A phenylalanine on a strand, with leucines nearby, marks this site on an MmyB-like transcription regulator ligand binding domain-containing protein from Bifidobacterium. The binder is a nanobody, numbered sequentially rather than by an antibody scheme. All structures and outcomes here are a model's predictions, plausible but untested.

Target: MEFQPMIHPRIHRTHPDIDQQDILEVWRNALVSAPVINSQGSRKVWLTLGFDGQGRLMELASVNDDARLWMVFHAMTPPSRKTLREFLTRGRD

Starting nanobody: DVQLVESGGGLVQPGGSLRLSCAASESILSNDDVAWYRQGPGEQRELVAVISKNGFIYYADSVKGRFTISRDNAKNMVYLLMSNLRPEDTAVYYCNRINRAPWGQGTQVTVSS

Computed backbone of the complex, before any changes:
Amino acid sequence: MEFQPMIHPRIHRTHPDIDQQDILEVWRNALVSAPVINSQGSRKVWLTLGFDGQGRLMELASVNDDARLWMVFHAMTPPSRKTLREFLTRGRD
Amino acid sequence: DVQLVESGGGLVQPGGSLRLSCAASESILSNDDVAWYRQGPGEQRELVAVISKNGFIYYADSVKGRFTISRDNAKNMVYLLMSNLRPEDTAVYYCNRINRAPWGQGTQVTVSS
């Protein structure tokens, strides 16, 4: 049932306070996920907002070229104002 | 499709306090992530606070230390306790299950001397 994503090692290198377990907790317990409107290229980018196991609100960006092959390539806490605006101004349905 | 109803707003002086309430027609709030948002005159709606179903809490920087979000599972209510209110807190306040339509009517908070 639960698919575990691959996590780009660059995230921890650029954000030493975010490790793989933090990202996995956000992934498993996402508040909301949605595709990026106007994303370019061959891969659809998804944004995910959620809390990690420490209680930090975090944004993730991910891609999926295959139904079960997800790669998280970006993580940030707290979320950017752009990401919060994206989820605030758009309904999920 | 749960309808959320906000209440508890009013006119208060700077430095005052108000407690806003968020009620649902069903028991859904005890098992959901819930947030408070606000929209000031001529402004876009902004996130104020989040309480996750697991009890994690986030506050926007502008309200951290002054506002407290909480949940009462027995009453199926979510609250926003606002303390040390400032004129810039003037807005219509909404509760929502993380940016899901429909939005309620909101409750007006006006902070003015």

That phenylalanine, target F51, initially meets V50, S52, F56 and Y58 of the binder's CDR2 loop. Binder D33 in CDR1 touches target L31, I98 in CDR3 touches target V32, and framework residues Y37 and L47 rest against target L88. Changes are always made to the binder, starting from the parent, the best design so far.

## Variant 1

What do I57L, Y58D and R100I do together?

Prediction: The modelled interaction gets much weaker, and no reliable pose emerges. Removing R100 should ease repulsion from target R92, but aspartate puts a charge where Y58 lay against target F51 and L57. That may be costly, though no change is isolated.

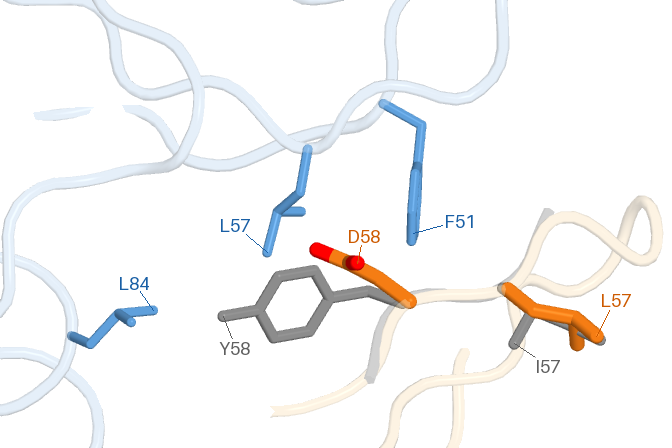
Y58D and I57L overlaid on the parent's pose near target F51, L57 and L84, with old side chains gray, new ones orange and target residues blue. Each close-up shows one of several predicted models, with close polar atoms joined by dashes; the description keeps to bonds found in a majority of the models.

## Variant 2

How does the binder fare with S52Y, I98P and N99L?

Prediction: It is far less likely to bind, by the model, which cannot place it confidently. Tyrosine may crowd target F51, while proline may distort CDR3 where I98 met target V32.

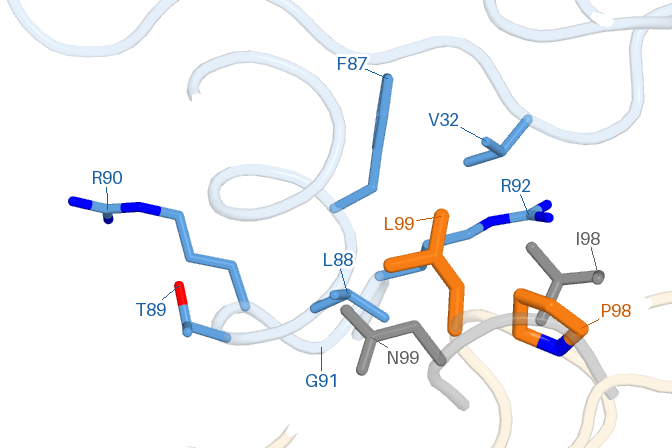
N99L and I98P overlaid on the parent's pose near target V32, F87 and R92.

## Variant 3

What follows from V50Q, S52R and F56I?

Prediction: The combination is predicted to be severely damaging. All three original residues touched target F51, and no dependable pose remains. Long polar side chains at 50 and 52 probably suit that ring poorly.

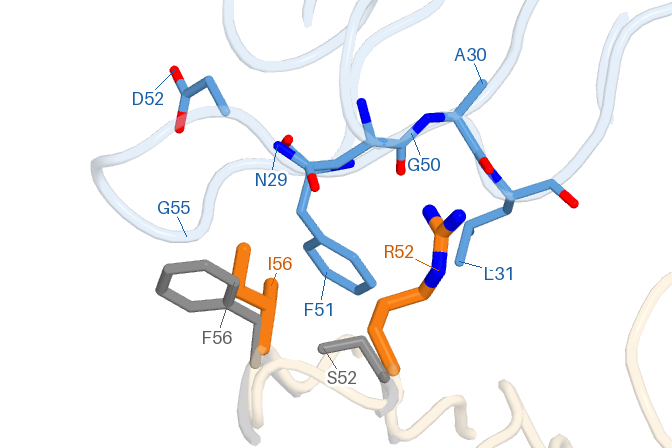
F56I and S52R overlaid on the parent's pose near target L31, F51 and G55.

## Variant 4

What does Y58L do alone?

Prediction: Binding becomes far less likely, by the model. Tyrosine lay against target F51 and L57; with leucine, placement is uncertain. Hydrophobicity alone seems insufficient, and the flat ring or its hydroxyl may matter.

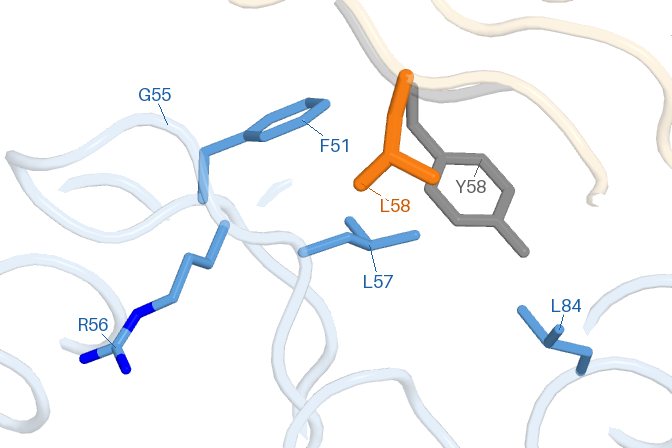
Y58L overlaid on the parent's pose near target F51 and L57.

## Variant 5

How does F56N affect the interface?

Prediction: It is predicted to be tolerated, without gain, so the parent stays. Phenylalanine touched target F51, Q54 and G55. Asparagine keeps only the first contact, suggesting that the others are dispensable.

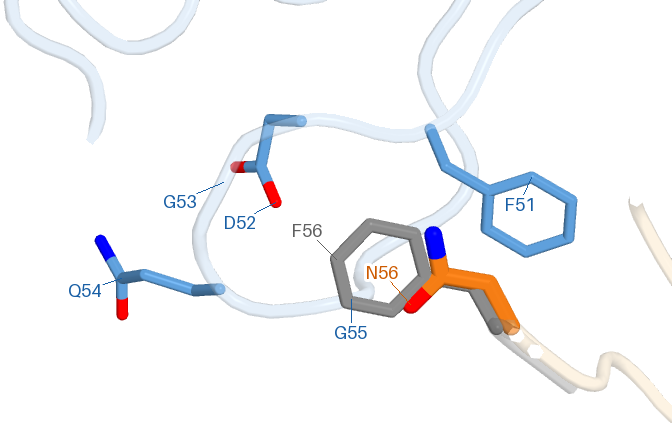
F56N beside target F51, Q54 and G55.

## Variant 6

What happens when G55D adds a charge to CDR2?

Prediction: The modelled interaction gets stronger, and this variant becomes the parent. Neither glycine nor aspartate touches the target consistently, so contacts do not explain the gain.

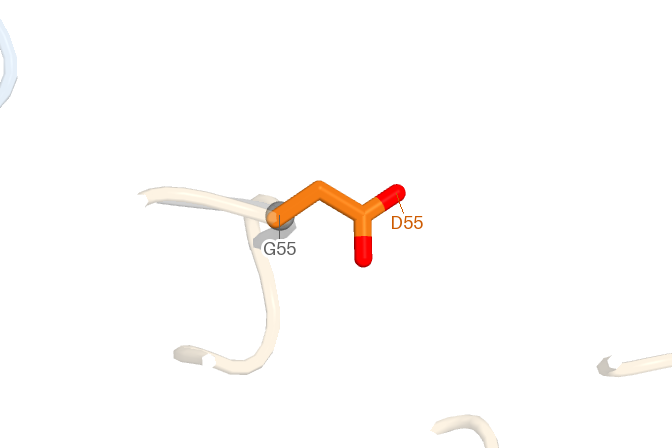
G55D, with no target residue close enough to draw.

## Variant 7

What does A101R bring to CDR3?

Prediction: The modelled interaction is about the same, and the change is not kept. Arginine rests against target R92, which alanine only grazed. Binder N99 gains contact with target V32 but loses its hydrogen bond to the target F87 backbone, perhaps an even trade.

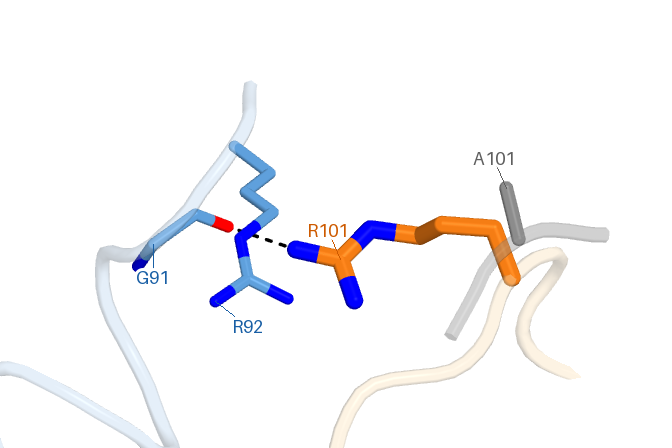
A101R beside target G91 and R92.

## Variant 8

How does the bulk of N99W play out?

Prediction: It is predicted to be tolerated but no better, so N99 stays. Asparagine hydrogen-bonded to the target backbone at F87 and R90. Tryptophan instead lies against target V32, L49, L84, F87 and L88, and binder L47 reaches target L84. Nonpolar contact may compensate for the lost bonds.

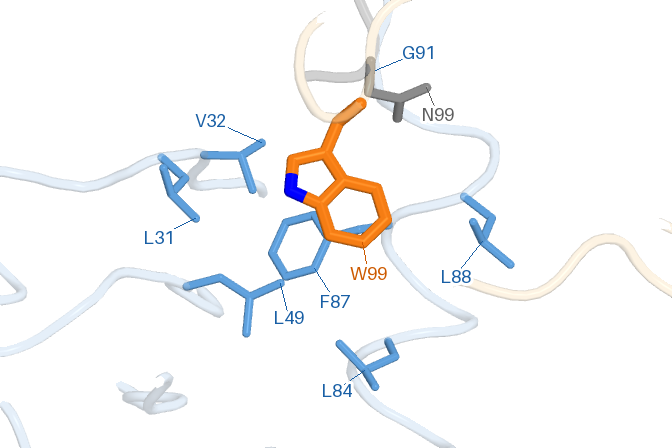
N99W among target V32, L49, L84, F87 and L88.

## Variant 9

What if N99G removes that side chain?

Prediction: The design is less likely to bind, by the model. Glycine gives up both hydrogen bonds and merely brushes target G91, apparently offering nothing in exchange.

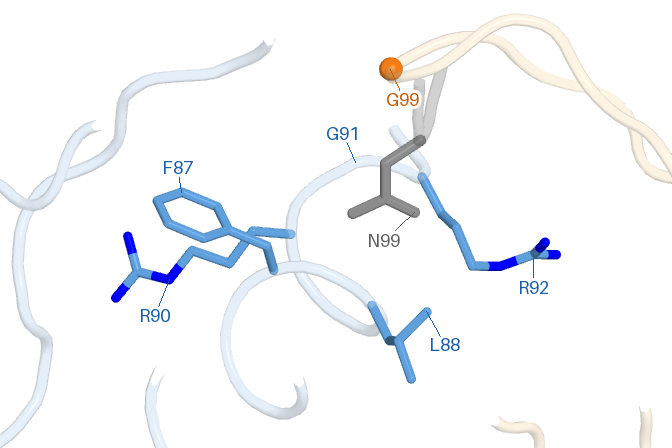
N99G near target F87, R90 and G91.

## Variant 10

Does the extra methyl group of S52T matter?

Prediction: The modelled interaction gets much weaker. Serine sat against target F51, whereas threonine yields no trustworthy pose. The space beside the ring may be too tight for a branched side chain.

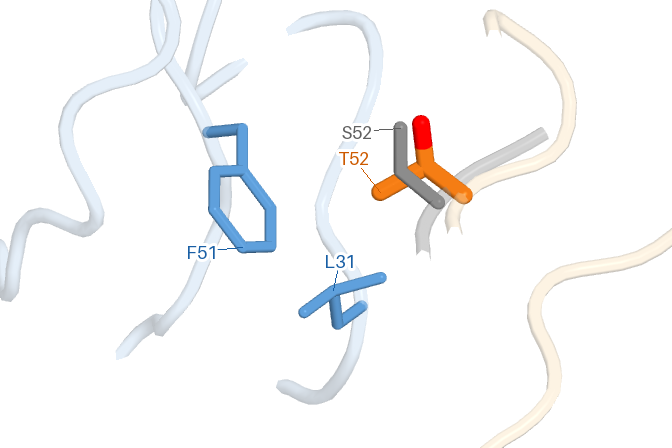
S52T near target L31 and F51.

## Variant 11

What comes of adding a ring with V50F?

Prediction: The change is predicted to be highly damaging. Valine already touched target F51, and phenylalanine leaves the binder without a convincing placement, plausibly through crowding.

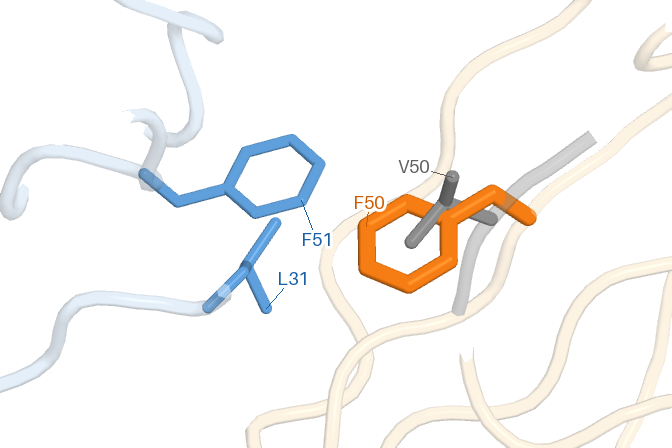
V50F near target L31 and F51.

## Variant 12

How do Y58T, N99W and A101D combine?

Prediction: The modelled interaction gets weaker. T58 still touches target F51 and L57. W99 meets target V32, A34, F87 and R90, retaining a hydrogen bond to the F87 backbone, while D101 skims target G91. Since N99W alone is tolerated, the other changes or their combination probably carry the cost.

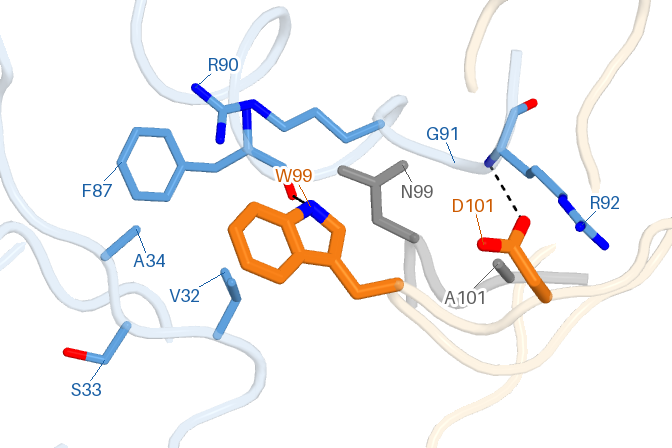
N99W and A101D near target V32, A34, F87 and G91.

## Variant 13

What is the effect of I57K?

Prediction: Binding is about as likely as before, by the model, and the parent stays. Isoleucine hardly reached target F51, and lysine only grazes target F51 and G55. This peripheral position probably leaves room for a charge.

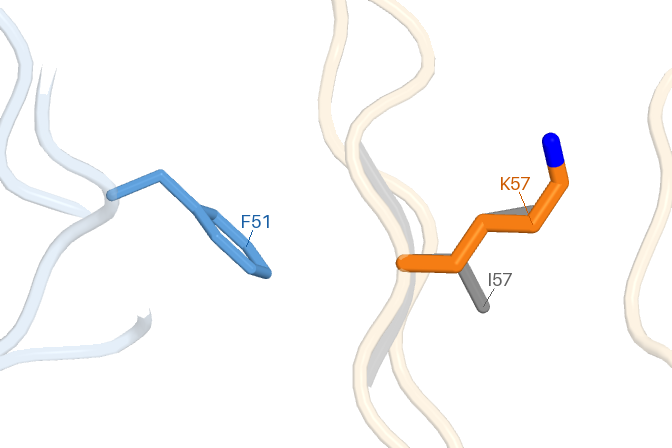
I57K near target F51.

## Variant 14

How does Y58L behave with G55D present?

Prediction: It is again predicted to be very damaging. Replacing the tyrosine that met target F51 and L57 leaves no reliable pose, so G55D does not rescue this change.

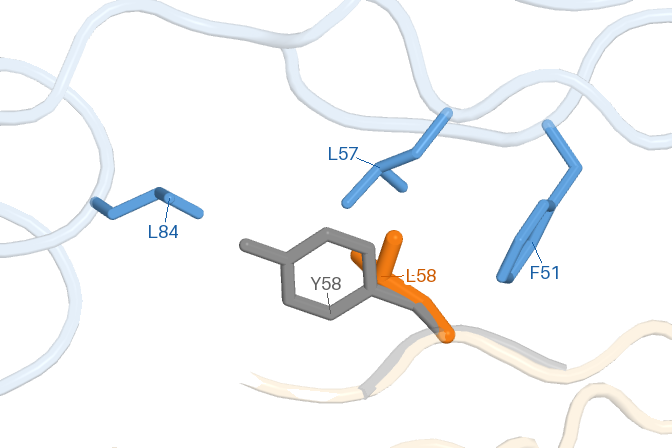
Y58L overlaid on the parent's pose near target F51, L57 and L84.

## Variant 15

What does S52R do by itself?

Prediction: The design is much less likely to bind, by the model. Serine's contact with target F51 gives way to an uncertain pose. Every larger residue tried here, alone or in combination, fares similarly, which suggests a size limit.

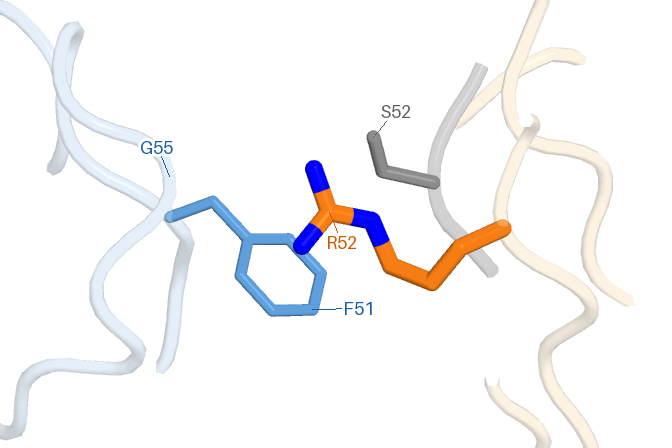
S52R near target F51 and G55.

## Variant 16

What if D33I makes CDR1 more hydrophobic?

Prediction: The modelled interaction weakens sharply. Aspartate lay against target L31, and although isoleucine might seem a natural partner for leucine, no clear pose forms. The position may need polarity or a different shape.

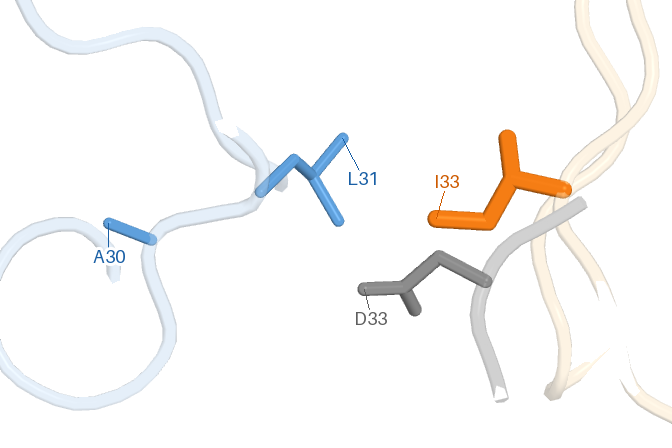
D33I beside target A30 and L31.

## Variant 17

Where do D33F, Y58R and I98F lead?

Prediction: Together they are predicted to be severely damaging. The original residues covered target L31, V32, F51 and L57, and the variant cannot be placed with confidence. Added bulk may disturb both patches, but no single change can be blamed.

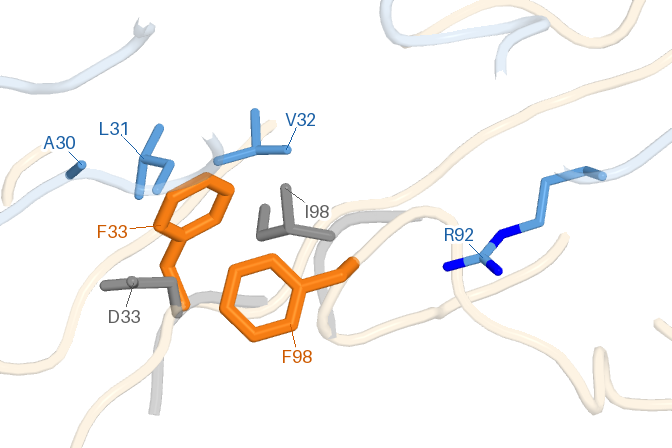
D33F and I98F overlaid on the parent's pose near target A30, L31 and V32.

## Variant 18

What results from D33N, I57T and A101R?

Prediction: The modelled interaction gets much stronger, and all three changes are kept. N33 preserves the contact with target L31 and adds a hydrogen bond to the target A30 backbone, perhaps because its amide can donate one where aspartate cannot. R101 lies against target D93 and hydrogen-bonds to its backbone, while T57 remains peripheral.

Binder Y37 and R45 gain contact with target G91, R45 through a backbone hydrogen bond as well. In return, Y37 stops packing against target L88, V50 leaves target F51, and N99 loses its bond to target F87. A101R alone made little difference, so the gain may come from the other changes or from their cooperation.

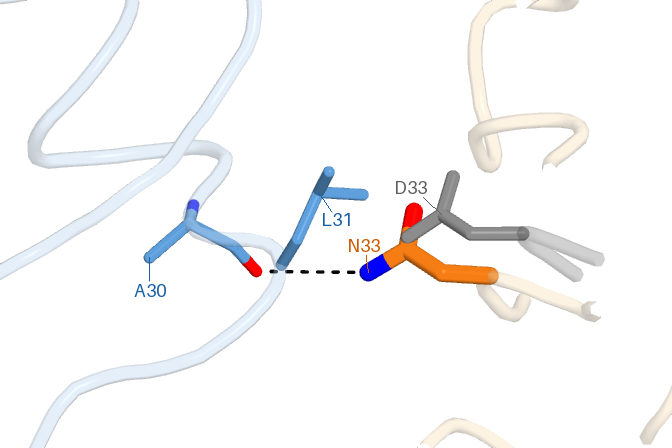
D33N beside target A30 and L31.

## What the target favors

The best design is variant 18, which carries D33N, G55D, I57T and A101R. By the model, it is far more likely to bind than the starting nanobody, and its interface is confidently placed.

Final nanobody: DVQLVESGGGLVQPGGSLRLSCAASESILSNDNVAWYRQGPGEQRELVAVISKNDFTYYADSVKGRFTISRDNAKNMVYLLMSNLRPEDTAVYYCNRINRRPWGQGTQVTVSS

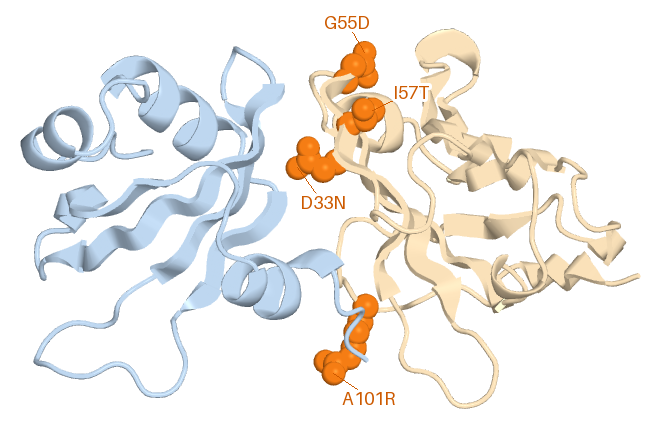
The whole final complex, with the target pale blue, the binder pale orange and side chains that differ from the start as orange spheres.

Around target F51 and L57, the predictions favor a small serine at binder position 52 and tyrosine at 58. They favor compact valine at 50, which ends up against target L31 and L88 alongside binder I98. Positions 56 and 57 accept some polar replacements, and aspartate at 55 helps without steady contact.

Elsewhere, the favored design hydrogen-bonds to the target's backbone: binder N33 to target A30, N99 to target R90 and R92, and R101 to target D93. Framework residues Y37, R45, L47 and W103 add bonds along the target's terminal stretch, and R45 forms a salt bridge with target D93. Position 99 appears to need either hydrogen bonds or broad nonpolar contact.

The predictions argue against enlarging binder residues 50 or 52, replacing Y58, putting a bulky hydrophobic residue at 33, or reducing 99 to glycine.